# Reading a minibinder's interface with a bacterial short-chain dehydrogenase

The surface we are looking at belongs to a bacterial short-chain type dehydrogenase. Its helices and loops present methionines, valines, prolines and aromatic rings, with charged side chains among them. A 63-residue minibinder covers this patch, mainly with two helices.

The target sequence: MTNRVLFDFSGTTALVSGGTSGIGHATASLLRDSGAEVTITGTRGGPEEYDVDLSGLKYRQLALTDANGIDALAAEFTELDVLINNAGANFPGGLDESTPEGFTESVAVNLLAPFRLTERLYGALKSSNAPGGASVIMFASMAAIRSVPVVPGYGSAKAGVLALTRNLAVKWAGDGIRVNAVVPGLVATRMTAPMDYVPEIKQEQVDHIPLGRFATPEEIASPILYLCSGNASYNTGSALVVDGGYSVL

The starting binder: MKKSISKKDMKKKEEEAREGVREFLEDLLEEGEITEEELKEYYEEFVLYLFMWIELPGEVVDN

Predicted complex (target, then binder):
Amino acid sequence: MTNRVLFDFSGTTALVSGGTSGIGHATASLLRDSGAEVTITGTRGGPEEYDVDLSGLKYRQLALTDANGIDALAAEFTELDVLINNAGANFPGGLDESTPEGFTESVAVNLLAPFRLTERLYGALKSSNAPGGASVIMFASMAAIRSVPVVPGYGSAKAGVLALTRNLAVKWAGDGIRVNAVVPGLVATRMTAPMDYVPEIKQEQVDHIPLGRFATPEEIASPILYLCSGNASYNTGSALVVDGGYSVL
Amino acid sequence: MKKSISKKDMKKKEEEAREGVREFLEDLLEEGEITEEELKEYYEEFVLYLFMWIELPGEVVDN
Repeated sequence: MTNRVLFDFSGTTALVSGGTSGIGHATASLLRDSGAEVTITGTRGGPEEYDVDLSGLKYRQLALTDANGIDALAAEFTELDVLINNAGANFPGGLDESTPEGFTESVAVNLLAPFRLTERLYGALKSSNAPGGASVIMFASMAAIRSVPVVPGYGSAKAGVLALTRNLAVKWAGDGIRVNAVVPGLVATRMTAPMDYVPEIKQEQVDHIPLGRFATPEEIASPILYLCSGNASYNTGSALVVDGGYSVL
Repeated sequence: MKKSISKKDMKKKEEEAREGVREFLEDLLEEGEITEEELKEYYEEFVLYLFMWIELPGEVVDN
């Protein structure tokens, strides 16, 4: 028996920031495999510098700390149907977020840069003819809704992303642009792989997940594609938690 | 009801997580997937990401 959803994004133009690994790569790949024309960003000079296959994806170098780079990338689009703001999930530089400098840097990367990219793409998003309107996905975090003392800047930025999502959704609804957030739980990526080296710690995390395991990146990508599709035409301003039940335990 | 974790026990978990991150990145270095410069750049990012999850189950209040 199969009970799968098949996506058809033929004729769709998409931009996925941070599309070279983890959830970003899974989302970009699923969009591409569903017929979309997909541009991804990464920080390295070219797609051949990555250990994953990026074939069939257009690549643009972008650092979120580079405001001019954000503006230049956005200017390349006269029309855009899907924007996935996945980049900025990585913590910058190991700075202590309890200091003004570390806090400021975390907010700049995780809130201000995604906002700048999204705002600079407004004209392209407004020009979309996608069924259900253009779709913007913001990435939040458990740190936006739960206390995580080690990352007060990241948590503040991700809470700000939730507010930004609601405000842009209201502001841009009349322009045919939907804006939603996703809140992932623990996902099996390169970032979580070190937990395999500390199995007691990993098990404690798994014990907090009712479904009893980490998600695959594809398990986050699939709901993102739904939110970006014409079938989600009534979905705007929301935050979709995809966490195996972590946050309700 | 979940109980809070002591600061001493949290510091021990954080030390174990640091060692796990180091071992993971050293394996990548030995396999030729990253350079020594990349290991130094990635180390703190990976550590902070794991700390974020380790600290979530403690006294975090659900809403």

Every structure and every effect on binding here comes from computation, and none has been measured. Each mutant carries one or more swaps in the binder and is compared with the best design so far.

1. We begin with F24Y/F46A/W53R, which ranks far lower than the starting design. Originally, binder Phe24 and Phe46 both rest against target Arg190 and Pro194, while binder Trp53 lies among target Met142, Gly185, Leu186 and Tyr246. The mutant cannot be placed reliably, so we have no new contacts to read. Removing one ring and putting a charge in place of another could each do harm, but we cannot separate the swaps.

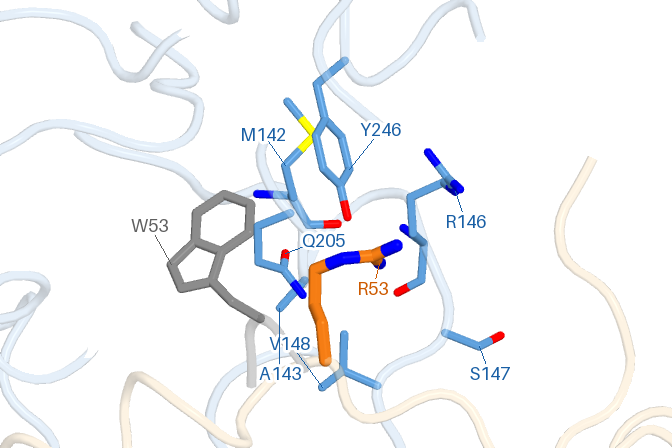
W53R, overlaid on the earlier pose near target Met142, Arg146 and Tyr246, with the old side chain gray, the new one orange and target residues blue. These views use one predicted model apiece and draw its polar contacts as dashes; the text follows the consensus of the predictions, so the two can differ.

2. W53Q alone is expected to reduce affinity greatly. The binder again has no trustworthy position on the target. Glutamine is smaller and more polar than tryptophan, and probably cannot fill the largely nonpolar space between target Met142, Leu186 and Tyr246. So even an uncharged replacement is enough to upset the prediction.

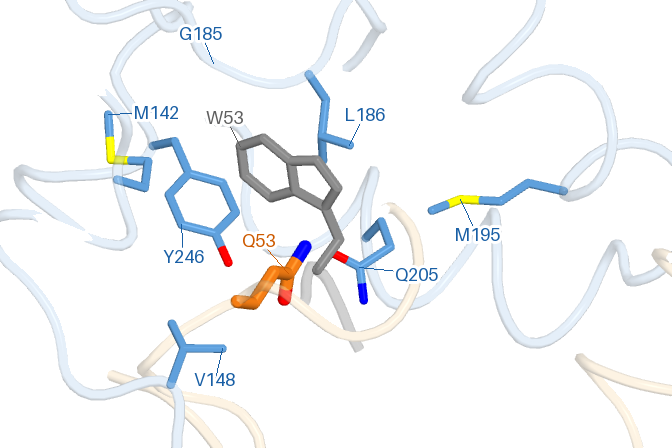
W53Q, overlaid on the earlier pose among target Met142, Leu186, Gln205 and Tyr246.

3. V61L scores far below the starting design. Binder Val61 sits in a loop near the chain's end and makes no lasting contact with the target, yet one extra carbon leaves the whole arrangement uncertain. The contacts do not explain this result.

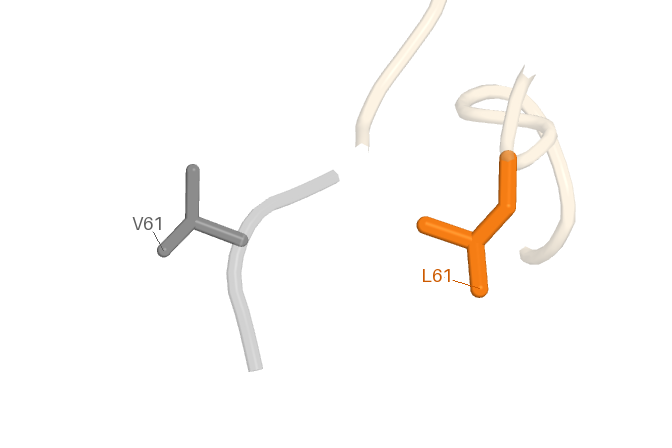
V61L, overlaid on the earlier pose, with no target residue near enough to draw.

4. With D27N/E45P/I54V, we get a much poorer predicted binder. Before the swaps, binder Asp27 hydrogen-bonds to target Tyr197, binder Glu45 hydrogen-bonds to target Asn90, and binder Ile54 leans on target Ile201. Afterward, no dependable complex emerges. Proline is a natural suspect, since it lacks the backbone hydrogen that the second helix would normally use, but its effect is not isolated.

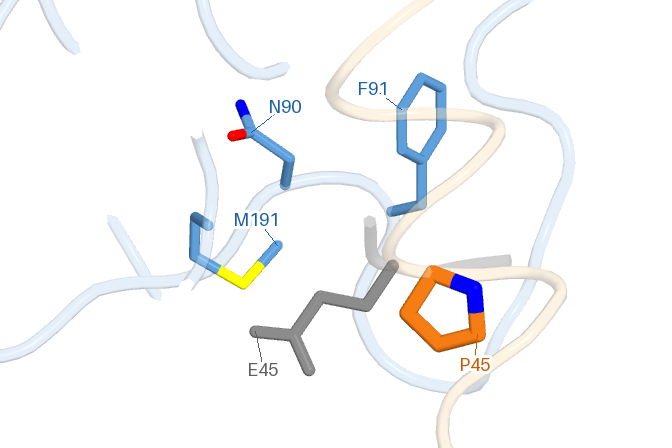
E45P beside target Asn90, Phe91 and Met191.

5. F46E underperforms the starting design in silico by a wide margin. From the binder's second helix, Phe46 covers target Arg190, Met191 and Pro194, and with glutamate there the binder finds no convincing placement. You might imagine an acid pairing with that arginine, but the site seems to need the ring's broad nonpolar face.

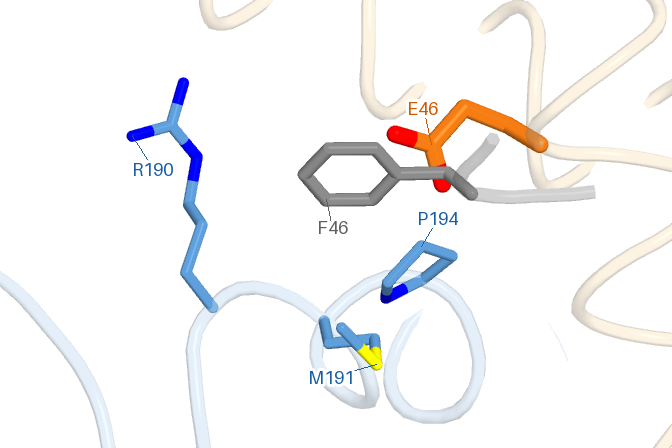
F46E beside target Arg190, Met191 and Pro194.

6. E16L is expected to enhance affinity, and it becomes the best design so far. Glu16, on the binder's first helix, only grazes target Val198 and Ile201. Leucine settles against both and against target Glu200. A nonpolar side chain plausibly suits the valine and isoleucine, and the swap also takes an acid away from an acidic neighbor. Elsewhere, binder Glu45 shifts from target Asn90 to Pro92 and Gly93.

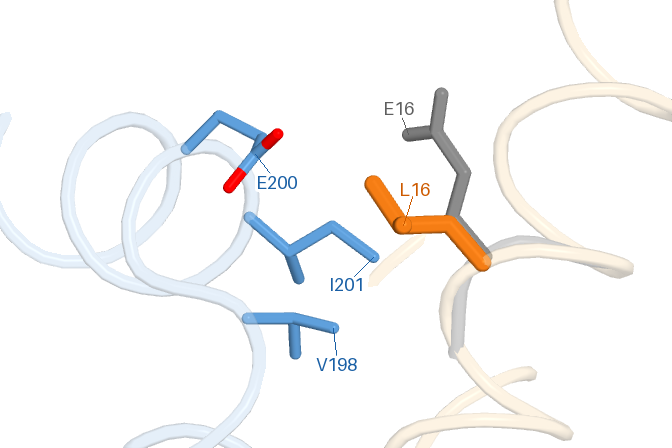
E16L with target Val198, Glu200 and Ile201.

7. Made on the Leu16 design, D27N/F46M/L56F ranks lower and is set aside. Binder Asn27 preserves the hydrogen bond to target Tyr197, but binder Met46 misses target Pro194, which phenylalanine reached. At binder position 56, the new ring gives up target Met142 and picks up Ser147 and Tyr246. The salt bridge from binder Glu33 to target Arg190 also disappears. The lost nonpolar contacts may matter, though no single swap can take the blame.

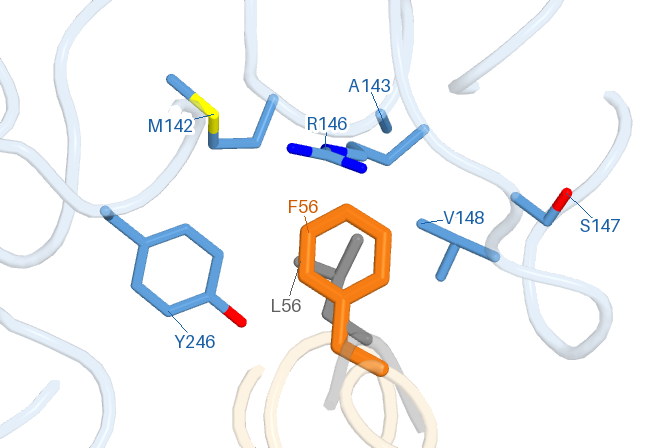
L56F among target Met142, Arg146, Ser147, Val148 and Tyr246.

8. G58F scores above the Leu16 design, and we carry it forward. Neither glycine nor phenylalanine holds a consistent target contact from this strand position. Elsewhere, binder Lys2 gains a hydrogen bond to the backbone of target Ser147, while binder Met52 loses touch with target Phe91. Replacing a flexible glycine may steady this part of the binder, but the contacts offer no direct explanation.

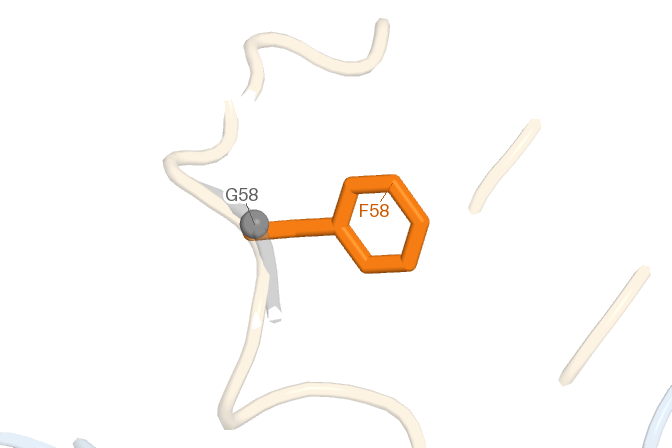
G58F, with no target residue near enough to draw.

9. E44D ranks about level with the best design so far, which now carries E16L/G58F, and is not kept. Either acid at this position on the binder's second helix touches target Gly94, so the extra length appears unnecessary. Next door, binder Glu45 lets go of target Pro92 and Gly93 at no evident cost.

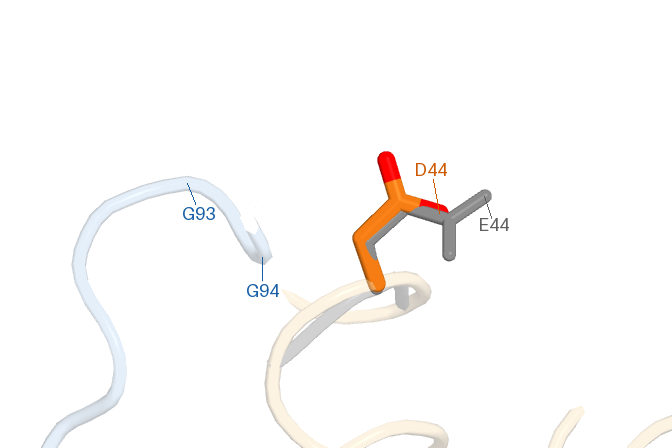
E44D beside target Gly93 and Gly94.

10. M1S/F24Y/E55M leaves predicted affinity essentially unchanged, so the best design so far stands. The binder's first residue only brushes target Leu249, before and after. Binder Tyr24 keeps target Ala193, Pro194 and Tyr197 but loses Arg190, while binder Met55 adds target Pro149 to the existing contact with Val150. These swaps could each be neutral, or their effects could cancel.

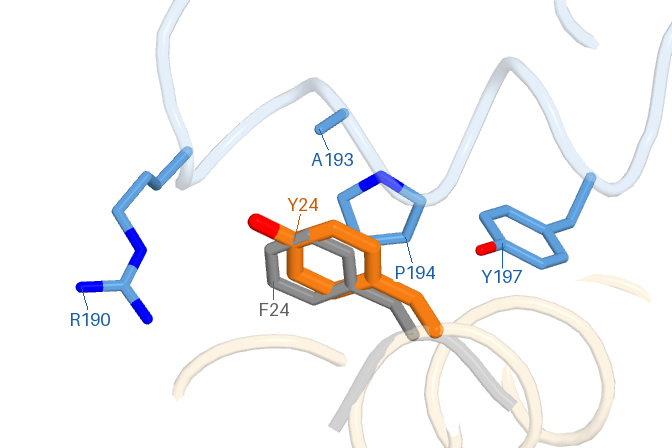
F24Y with target Arg190, Ala193, Pro194 and Tyr197.

11. F24Y by itself scores about the same as the best design so far and is left behind. The ring on the binder's first helix again loses target Arg190 and stays against Ala193, Pro194 and Tyr197. This surface apparently accepts either aromatic side chain, with no net return from the hydroxyl.

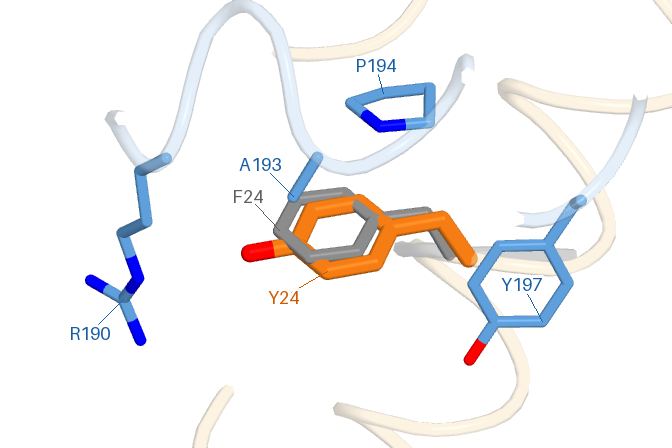
The single swap F24Y beside target Arg190, Ala193, Pro194 and Tyr197.

12. M1G/E33K/P57L is a better predicted binder, and all three swaps go forward. Binder Pro57 touches only target His208, whereas leucine also reaches Glu204, Gln205 and Tyr246. In a binder loop, Glu33 forms a salt bridge with target Arg190 but lies close to the like charge of target Asp51. Lysine gives up both relationships and hardly meets the arginine. Binder Gly1, like the methionine, just skims target Leu249. Broader packing by leucine and relief of repulsion are both reasonable explanations, and neither is tested alone.

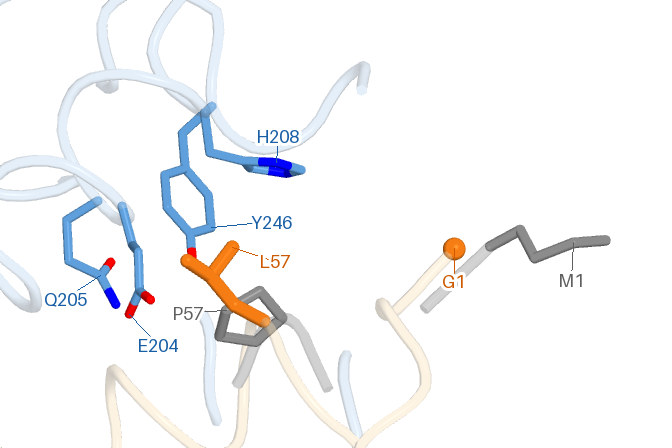
P57L and M1G, with target Glu204, Gln205, His208 and Tyr246.

13. L48I performs on a par with this new best design in silico and is not adopted. Leu48, on the binder's second helix, contacts target Phe91, Gly94 and Val151. Isoleucine misses the valine, and binder Glu44 also slips off target Gly94. A differently branched side chain of the same size seems tolerable here.

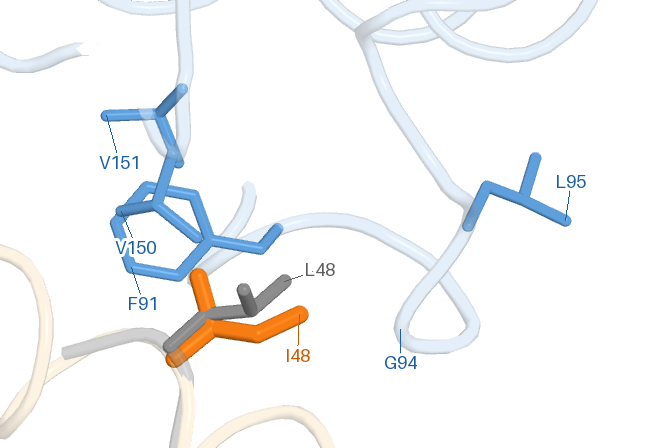
L48I near target Phe91, Gly94, Leu95, Val150 and Val151.

14. F24Y, now on the design containing Leu57, makes no appreciable difference to the ranking. Tyrosine once more holds target Ala193, Pro194 and Tyr197 without Arg190. Seeing this in two backgrounds suggests that the ring's contact with the arginine is dispensable. We keep phenylalanine.

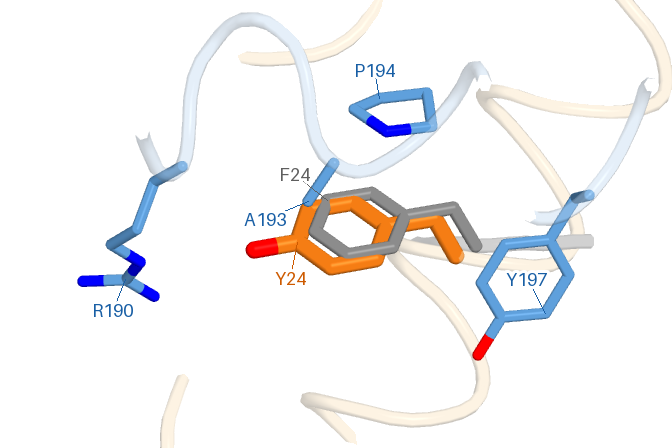
F24Y against target Arg190, Ala193, Pro194 and Tyr197.

15. K13R/L48F/L57F is expected to reduce affinity and is dropped. Binder Arg13 retains the salt bridge to target Glu204 and adds contact with Ile201, while binder Phe48 trades target Val151 for Val150. Binder Phe57 keeps target Glu204 and His208 but loses Gln205 and Tyr246. Rigid rings may fit these spaces less well than leucines, although the three effects remain entangled.

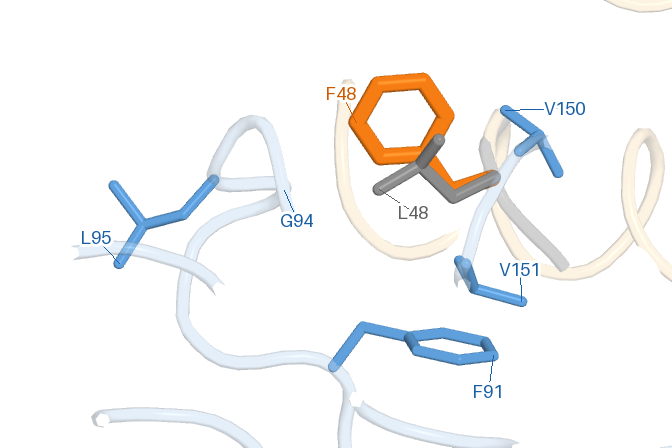
L48F near target Phe91, Gly94, Leu95, Val150 and Val151.

The best design overall is mutant 12, which carries M1G/E16L/E33K/P57L/G58F. It ranks far higher than the start, and its interface is predicted with confidence.

Its sequence: GKKSISKKDMKKKEELAREGVREFLEDLLEEGKITEEELKEYYEEFVLYLFMWIELLFEVVDN

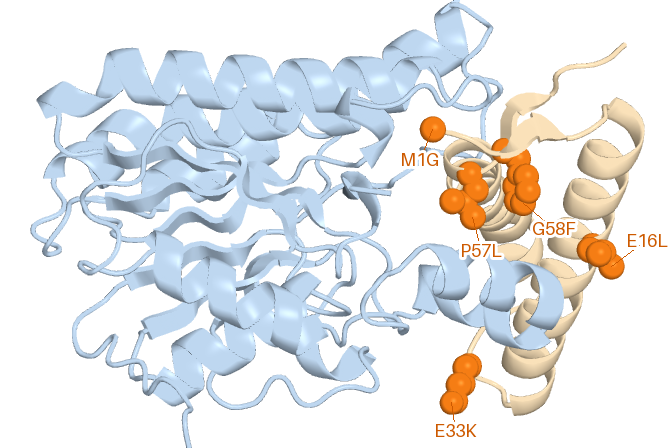
The final complex, with the target pale blue, the binder pale orange and the side chains that differ from the start as orange spheres.

So what does this target want? The predictions favor a nonpolar face along the binder's second helix. The clearest cases are Phe46, against target Met191 and Pro194, and Trp53, among target Met142, Leu186 and Tyr246. Binder Tyr49, Leu50, Phe51, Met52, Ile54 and Leu56 extend that face, though none is tested alone. Position 48 accepts leucine or isoleucine, and position 24 on the first helix accepts phenylalanine or tyrosine. Around this core, binder Lys13 and Glu38 pair with target Glu204 and Arg44, respectively.

The predictions also favor binder Leu16 and Phe58, each supported by a single swap. In the final complex, Phe58 touches target Glu204, while Leu16 is no longer among the steady contacts. Binder Leu57 is favored in company with Gly1 and Lys33.

They argue against trading the rings at binder positions 46 and 53 for charged or polar side chains, and against leucine at 61, for reasons we cannot see. Proline at 45, methionine at 46 and phenylalanine at 48, 56 or 57 also call for caution, although each appears only alongside other swaps.